# Refining a nanobody against a Mesorhizobium protein

The target is a peptidoglycan binding-like domain-containing protein from an unclassified Mesorhizobium, possibly a single domain of it: MSAPLTTLPGNANKFKEIVLQVQFAMLAYGYYTGELDGTMNPEMRTGLTKLQSDYNLKVTGTITPETLNALRVVAQ

The binder is a nanobody that starts as: QVQLQESGGGSVQAGGSLRLSCVASGSISSFNAMDWYRQAPGKQRELVAGITSNGRTGYGDFVKGRFTISRDNAKNTVYLQMDSLKPEDTAVYYCAAHRPGPPRPPERYWGHGTQVTVSS

The predicted pose of the binder on its target:
Amino acid sequence: MSAPLTTLPGNANKFKEIVLQVQFAMLAYGYYTGELDGTMNPEMRTGLTKLQSDYNLKVTGTITPETLNALRVVAQ
Amino acid sequence: QVQLQESGGGSVQAGGSLRLSCVASGSISSFNAMDWYRQAPGKQRELVAGITSNGRTGYGDFVKGRFTISRDNAKNTVYLQMDSLKPEDTAVYYCAAHRPGPPRPPERYWGHGTQVTVSS
């Protein structure tokens, strides 16, 4: 009998955790001044575009693998 | 060369409290942010709390007001006050620090970790 994946707490909690880590890194490096709550918001999107431009990454305004690597976010 | 040293871990019963300390080998005001992470056996490392050089704080969702991060620049120390501890808080707790890197990429430094064990 296979155990069903009745809870996928990692998907929602994992994304919120990643966003929070990104917010802290962005704030530490001067790209974000908003809430540290693990929720994507317009100020964060704006800061991502500036960070991505400054580091010569594809400017998307979203969290990408290249952005996580540039911020040294622990992706597990 | 940055060194971070955690202390204050130990064993407590559920509902109890612990205060973790992280002492840095340089001025903590030179880091843009300092954080606490934790890792339980078989689980991924997760952010517990962070504090910026100007005192702004953020917490992982599971904290729900039970933990408080603070800093004392004079002692080069960041604290994690943990109250209302639960068995699921059992983990190794790591201190981390962020140094700005322009023109270089940002850098993150890690401590050795301190064990927290909460028994029911």

The site is largely helical. It includes the target's nonpolar F24, L27 and A28, aromatic Y29 and Y55, and loop residue R72. Numbering runs sequentially along each chain rather than by an antibody scheme, and residues belong to the binder unless marked as the target's. All structures and binding effects here come from computation, not measurement. Each variant is built on the current lead and compared with it.

## G50Y and P106E

Should we worry that G50Y with P106E might harm binding? Yes, binding is predicted to worsen. G50 in CDR2 grazes target F24, while P106 in CDR3 rests on target Y29 and Y55. The variant has no reliable pose, so neither the added bulk nor the added charge can be singled out.

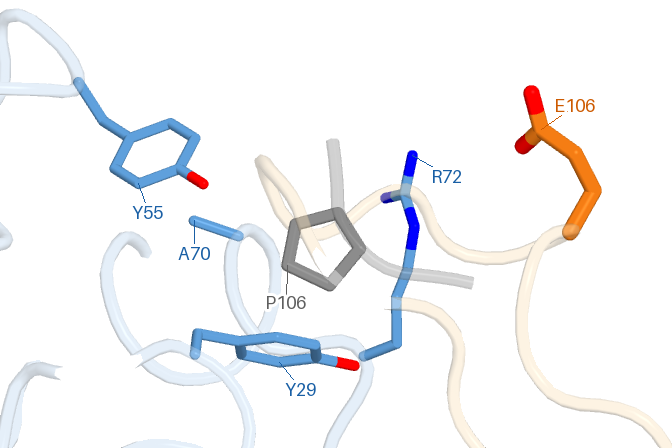
P106E (old side chain gray, new orange) is laid onto the earlier pose beside target Y29, Y55 and R72 (blue). The close-ups each come from a single predicted structure, whose polar contacts are dashed; some don't hold up in repeat predictions, and the text doesn't count them.

## A33K

Could A33K cost the binder some grip? No, the predicted grip tightens, and this becomes the current lead. Alanine in CDR1 only brushes target A28, whereas lysine lies against target F24, A25 and A28. Its long hydrocarbon stem probably covers this nonpolar patch, outweighing lost hydrogen bonds from R56 and H98.

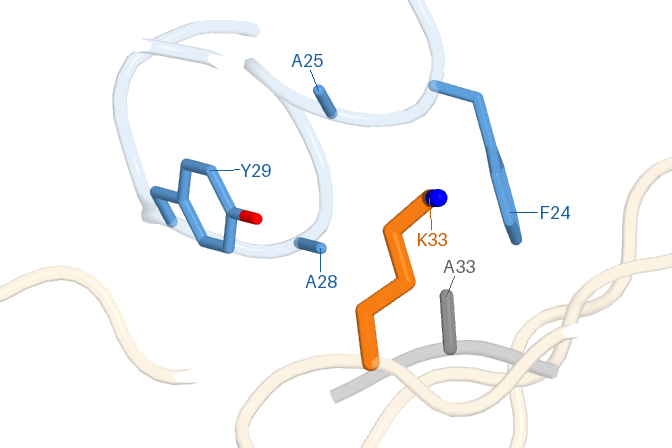
A33K is shown with target F24, A25, A28 and Y29.

## R56I

Is R56I predicted to improve on the current lead? No, it is a large step backward. R56 in CDR2 leans on target L27. Isoleucine might seem to suit that neighbor, but no dependable pose emerges, leaving the loss unexplained.

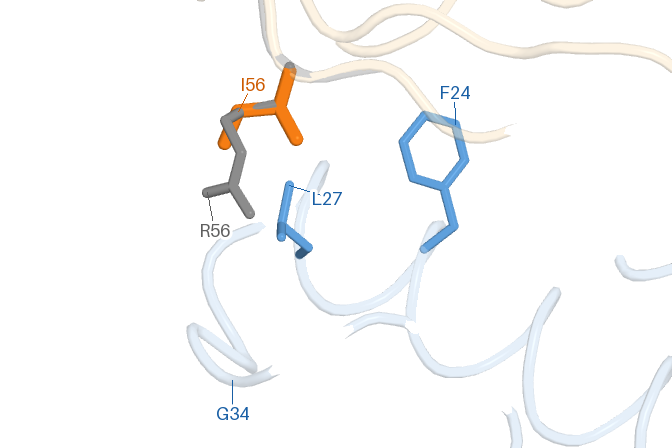
R56I is laid onto the earlier pose near target F24, L27 and G34.

## P106W

Does binding go down after P106W? Yes, predicted binding falls. Proline nestles against target Y55, A70 and R72, with a backbone hydrogen bond to the last. Tryptophan yields no trustworthy pose, perhaps because the loop relies on proline's rigid ring.

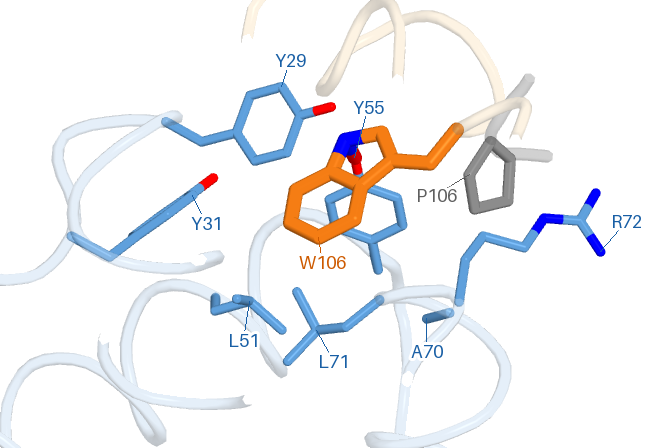
P106W is shown among target Y29, Y55, A70, L71 and R72.

## G58N

Is there reason to fear G58N? Yes, binding is predicted to worsen sharply, with no reliable pose. G58 in CDR2 skims target F24 and L36, and these greasy side chains may be poor company for a polar amide.

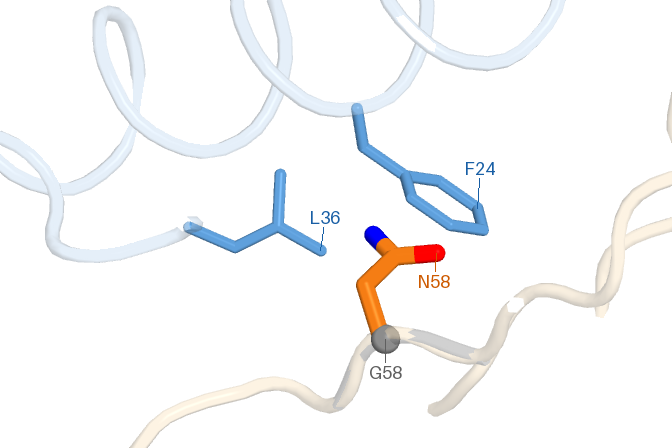
G58N is laid onto the earlier pose beside target F24 and L36.

## G58L and P100K

Could G58L with P100K loosen the binder's hold? No, the modelled hold tightens greatly, and both are carried forward. Leucine packs against target L20, Q21 and F24, filling space that glycine leaves open. In CDR3, K100 only grazes target Y29, where proline had rested, and P102 picks up that contact. Leucine's nonpolar packing is a plausible cause, but the paired substitutions cannot be credited separately.

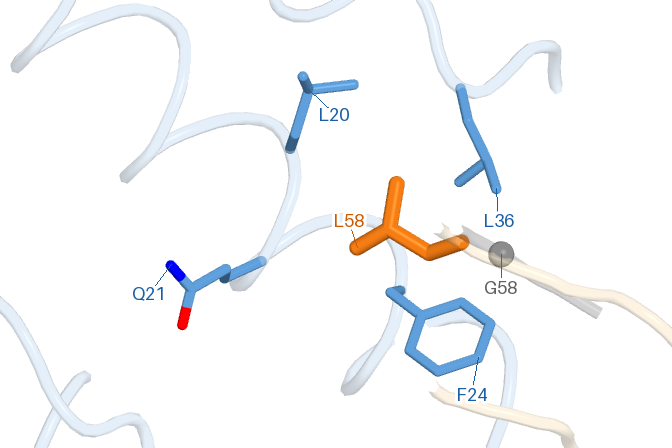
G58L is shown with target L20, Q21, F24 and L36.

## N32P

Would N32P be an improvement? Yes, a predicted improvement, and it joins the current lead. This CDR1 position keeps target Y29 but lets go of target A28, while H98 gains target R72 and P106 trades that packing for target L71. Proline may help by stiffening the loop, since its own contacts do not explain the gain.

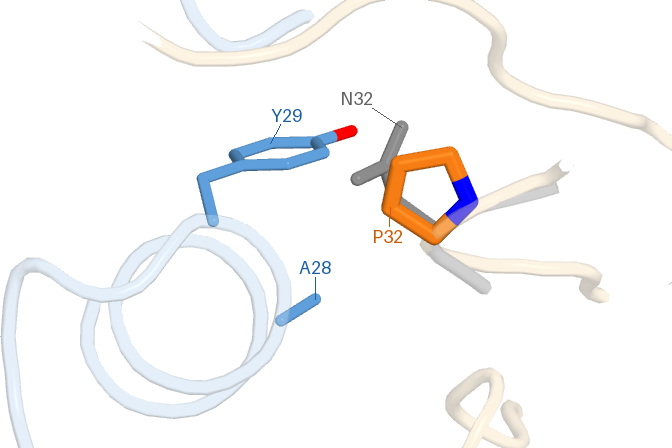
N32P is shown beside target A28 and Y29.

## G50Y

Does G50Y on its own lower binding? Yes, predicted binding drops steeply, and no convincing pose remains. Glycine already skims target F24, so there is probably too little room for an aromatic ring.

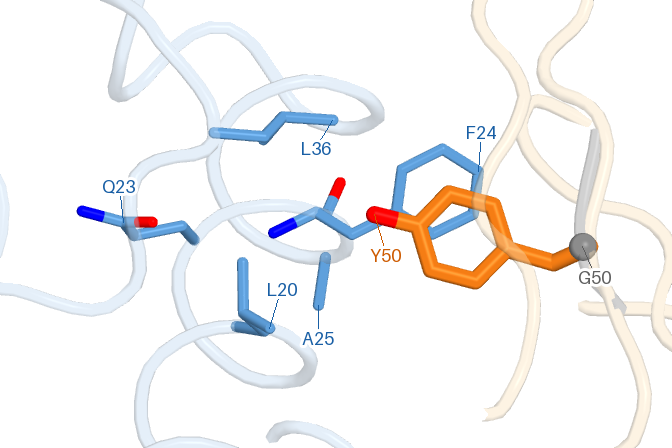
G50Y is laid onto the earlier pose near target L20, F24 and L36.

## K33S

Might K33S wreck binding? Yes, binding is expected to suffer badly. Serine still touches target F24 but loses target A25 and A28, and CDR3 sheds contacts with target D54, Y55 and R72. Like alanine, serine seems too short to cover the patch.

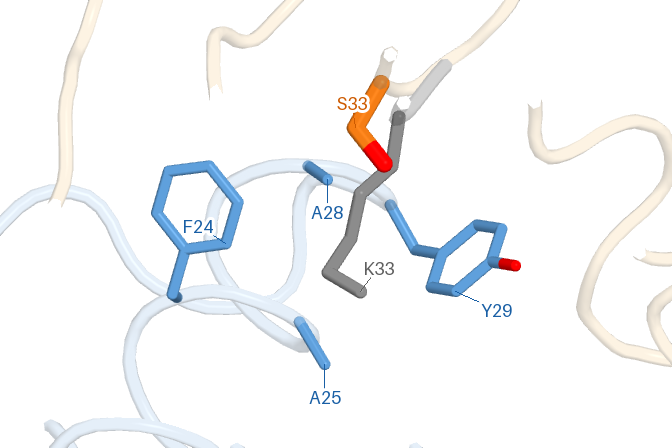
K33S is shown with target F24, A25, A28 and Y29.

## I51L

Could I51L weaken the grip? No, the predicted grip stays about the same, and the current lead keeps isoleucine. Either side chain at this CDR2 position only brushes target F24, so swapping these similar residues probably changes little that the target meets.

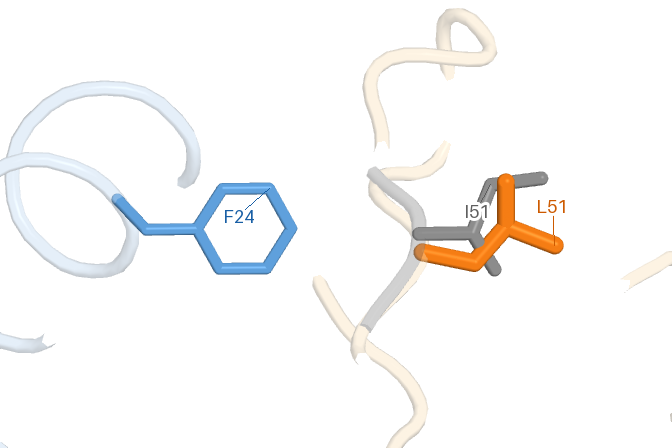
I51L is shown near target F24.

## R56I

Does R56I improve on the lead as it now stands? No, the two are predicted to be roughly equal, and arginine stays. Both residues rest on target L27, suggesting that this contact needs no charge. The same substitution fared far worse earlier, so its effect appears to depend on the rest of the binder.

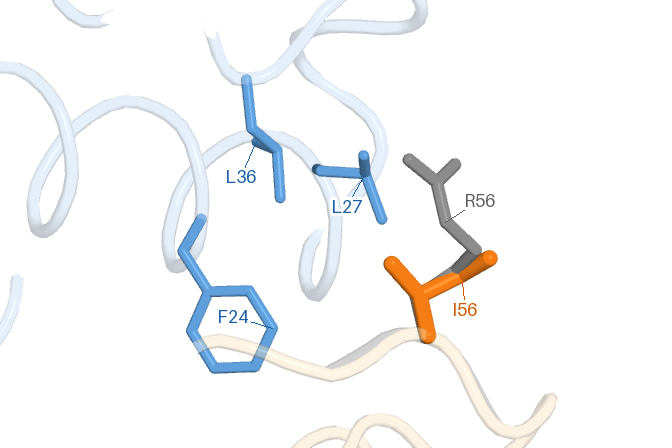
R56I is shown with target F24, L27 and L36.

## G50W

Is binding reduced after G50W? Yes, computed binding falls a long way. Glycine's light touch on target F24 gives way to a model with no credible pose. As with tyrosine, crowding is the likely reason.

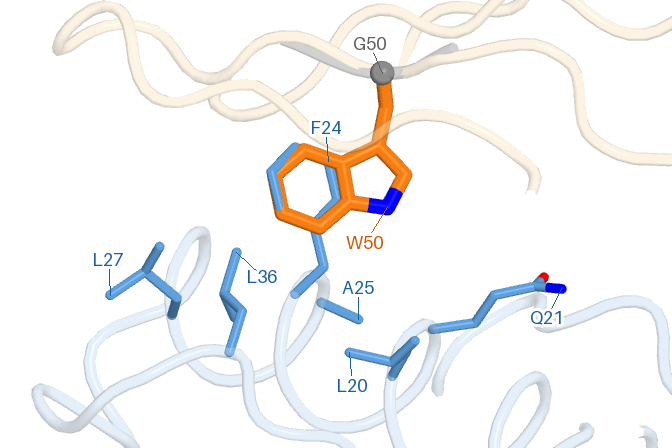
G50W is laid onto the earlier pose near target L20, Q21, F24 and L36.

## P32N and L58V

Should P32N with L58V concern us? Yes, binding is predicted to weaken. Asparagine keeps target Y29, while the shorter valine keeps target L20 and F24 but trades Q21 for L36. A new salt bridge from D61 to target K16 does not rescue the variant. Undoing the helpful N32P may explain some of the loss, so valine's share is uncertain.

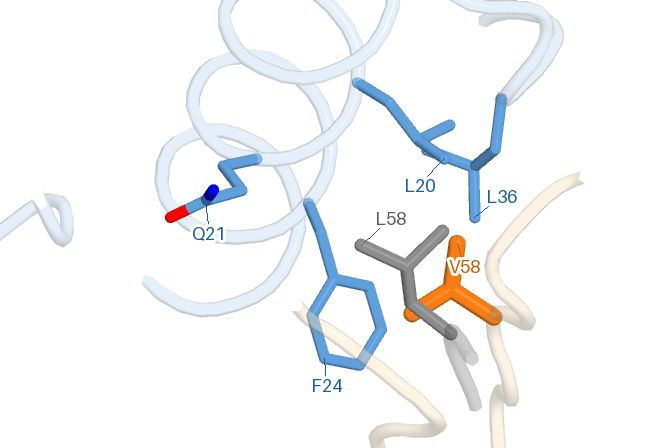
L58V is shown with target L20, Q21, F24 and L36.

## K33Y

Could K33Y cost some grip? Yes, the modelled grip loosens. Tyrosine retains target F24, A25 and A28 and adds Y29, but Y37, H98 and P103 lose packing on target V74, R72 and D54, respectively. A rigid ring may shift the binder where flexible lysine can adapt.

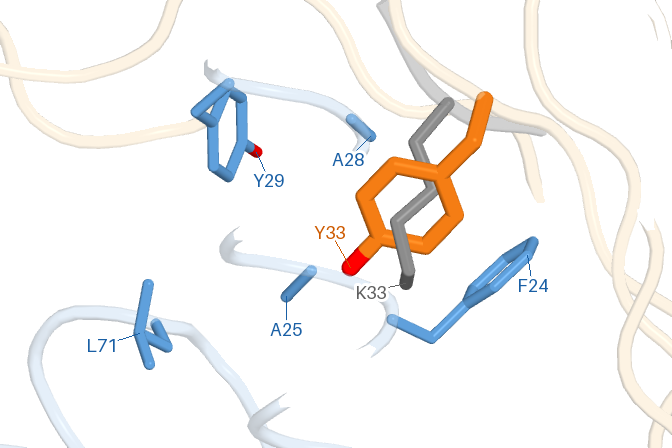
K33Y is shown with target F24, A25, A28, Y29 and L71.

## R108Q

Is R108Q a step forward? No, it is a predicted step backward. Like arginine, glutamine at this CDR3 position packs against target R72 and hydrogen-bonds to its backbone. The losses lie along the loop, where P103, P105 and P106 leave target D54, Y55 and L71, respectively. Arginine's reach may help seat CDR3.

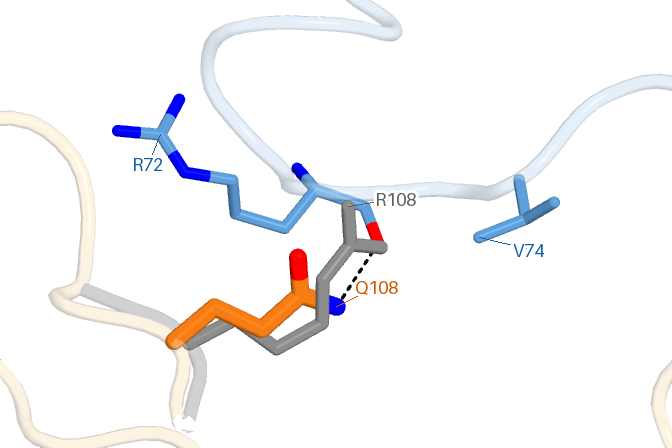
R108Q is shown beside target R72 and V74.

## R108H

Does binding decline with R108H? Yes, predicted binding declines sharply. Histidine still touches target R72 but loses the hydrogen bond to its backbone, and CDR3 again gives up contacts with target D54 and Y55. The missing bond may explain why it fares worse than glutamine.

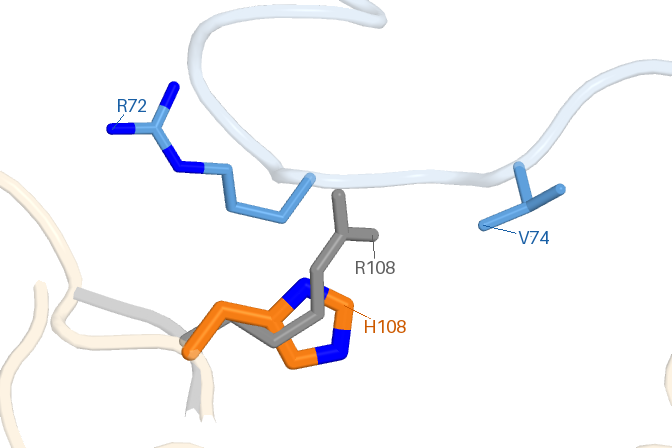
R108H is shown beside target R72 and V74.

## P103R

Need we worry about P103R? No, it is predicted to enhance binding and enters the current lead. Both proline and arginine in CDR3 lie against target D54, while K100 replaces P102 against target Y29. A positive charge beside an aspartate plausibly helps, although the model shows no salt bridge.

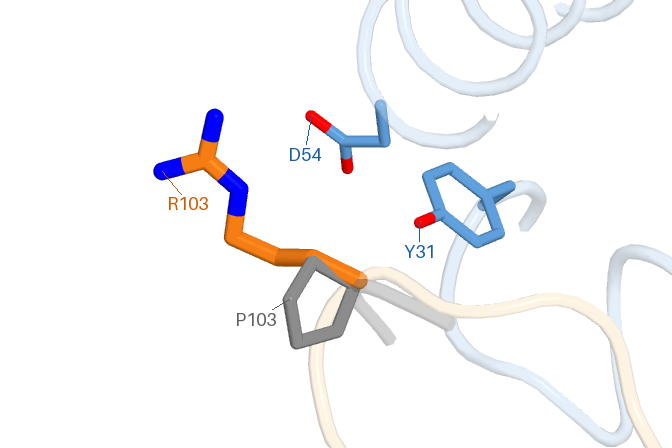
P103R is shown with target Y31 and D54.

## P106L

Could P106L loosen the grip? Yes, the predicted grip loosens greatly. Leucine keeps proline's contacts with target Y29, Y55, L71 and R72, and even adds a backbone hydrogen bond to target A70. However, K33 and H98 leave target Y29, and R103 leaves target D54. Proline's role may therefore be to hold the loop in shape.

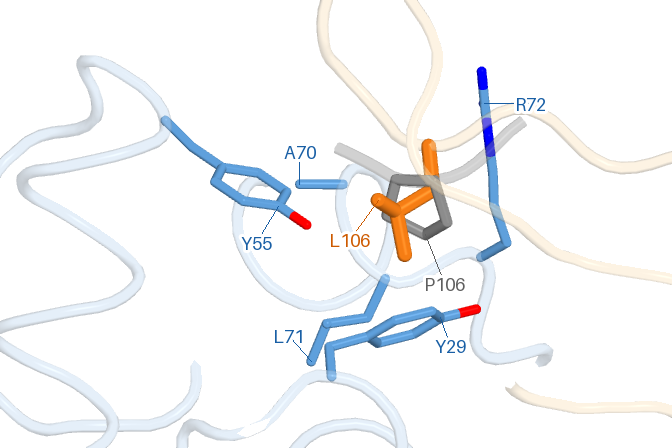
P106L is shown among target Y29, Y55, A70, L71 and R72.

## What this target wants from a binder

The best design carries N32P, A33K, G58L, P100K and P103R. It is predicted to bind far better than the start, with a confidently modelled interface.

Its sequence is: QVQLQESGGGSVQAGGSLRLSCVASGSISSFPKMDWYRQAPGKQRELVAGITSNGRTLYGDFVKGRFTISRDNAKNTVYLQMDSLKPEDTAVYYCAAHRKGPRRPPERYWGHGTQVTVSS

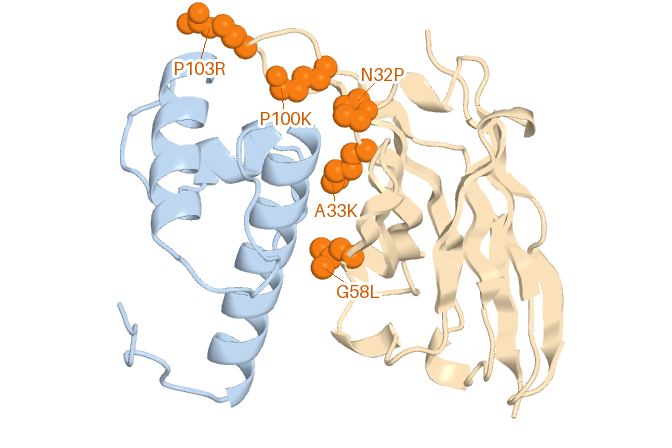
The final complex shows the target in pale blue, the binder in pale orange and the changed side chains as orange spheres.

Around target F24, the predictions favor nonpolar packing from side chains of suitable size. Position 33 does best with long, flexible lysine across target F24, A25 and A28. Leucine at 58 covers target L20, Q21 and F24, though it was only introduced alongside K100. Position 50 is best left as glycine.

Around target Y29 and Y55, the predictions favor proline at 32 and 106, probably for loop shape. They also favor arginine at 103 beside target D54, and at 108, where it bonds to the backbone of target R72. Position 51 tolerates leucine, while position 56 accepts isoleucine only in a later lead.

The models argue against aromatic rings at 50, asparagine at 58, short or bulky residues at 33, and every replacement tried at 106 and 108. Extra local contacts, as with K33Y and P106L, can accompany weaker predicted binding when the rest of the interface slips.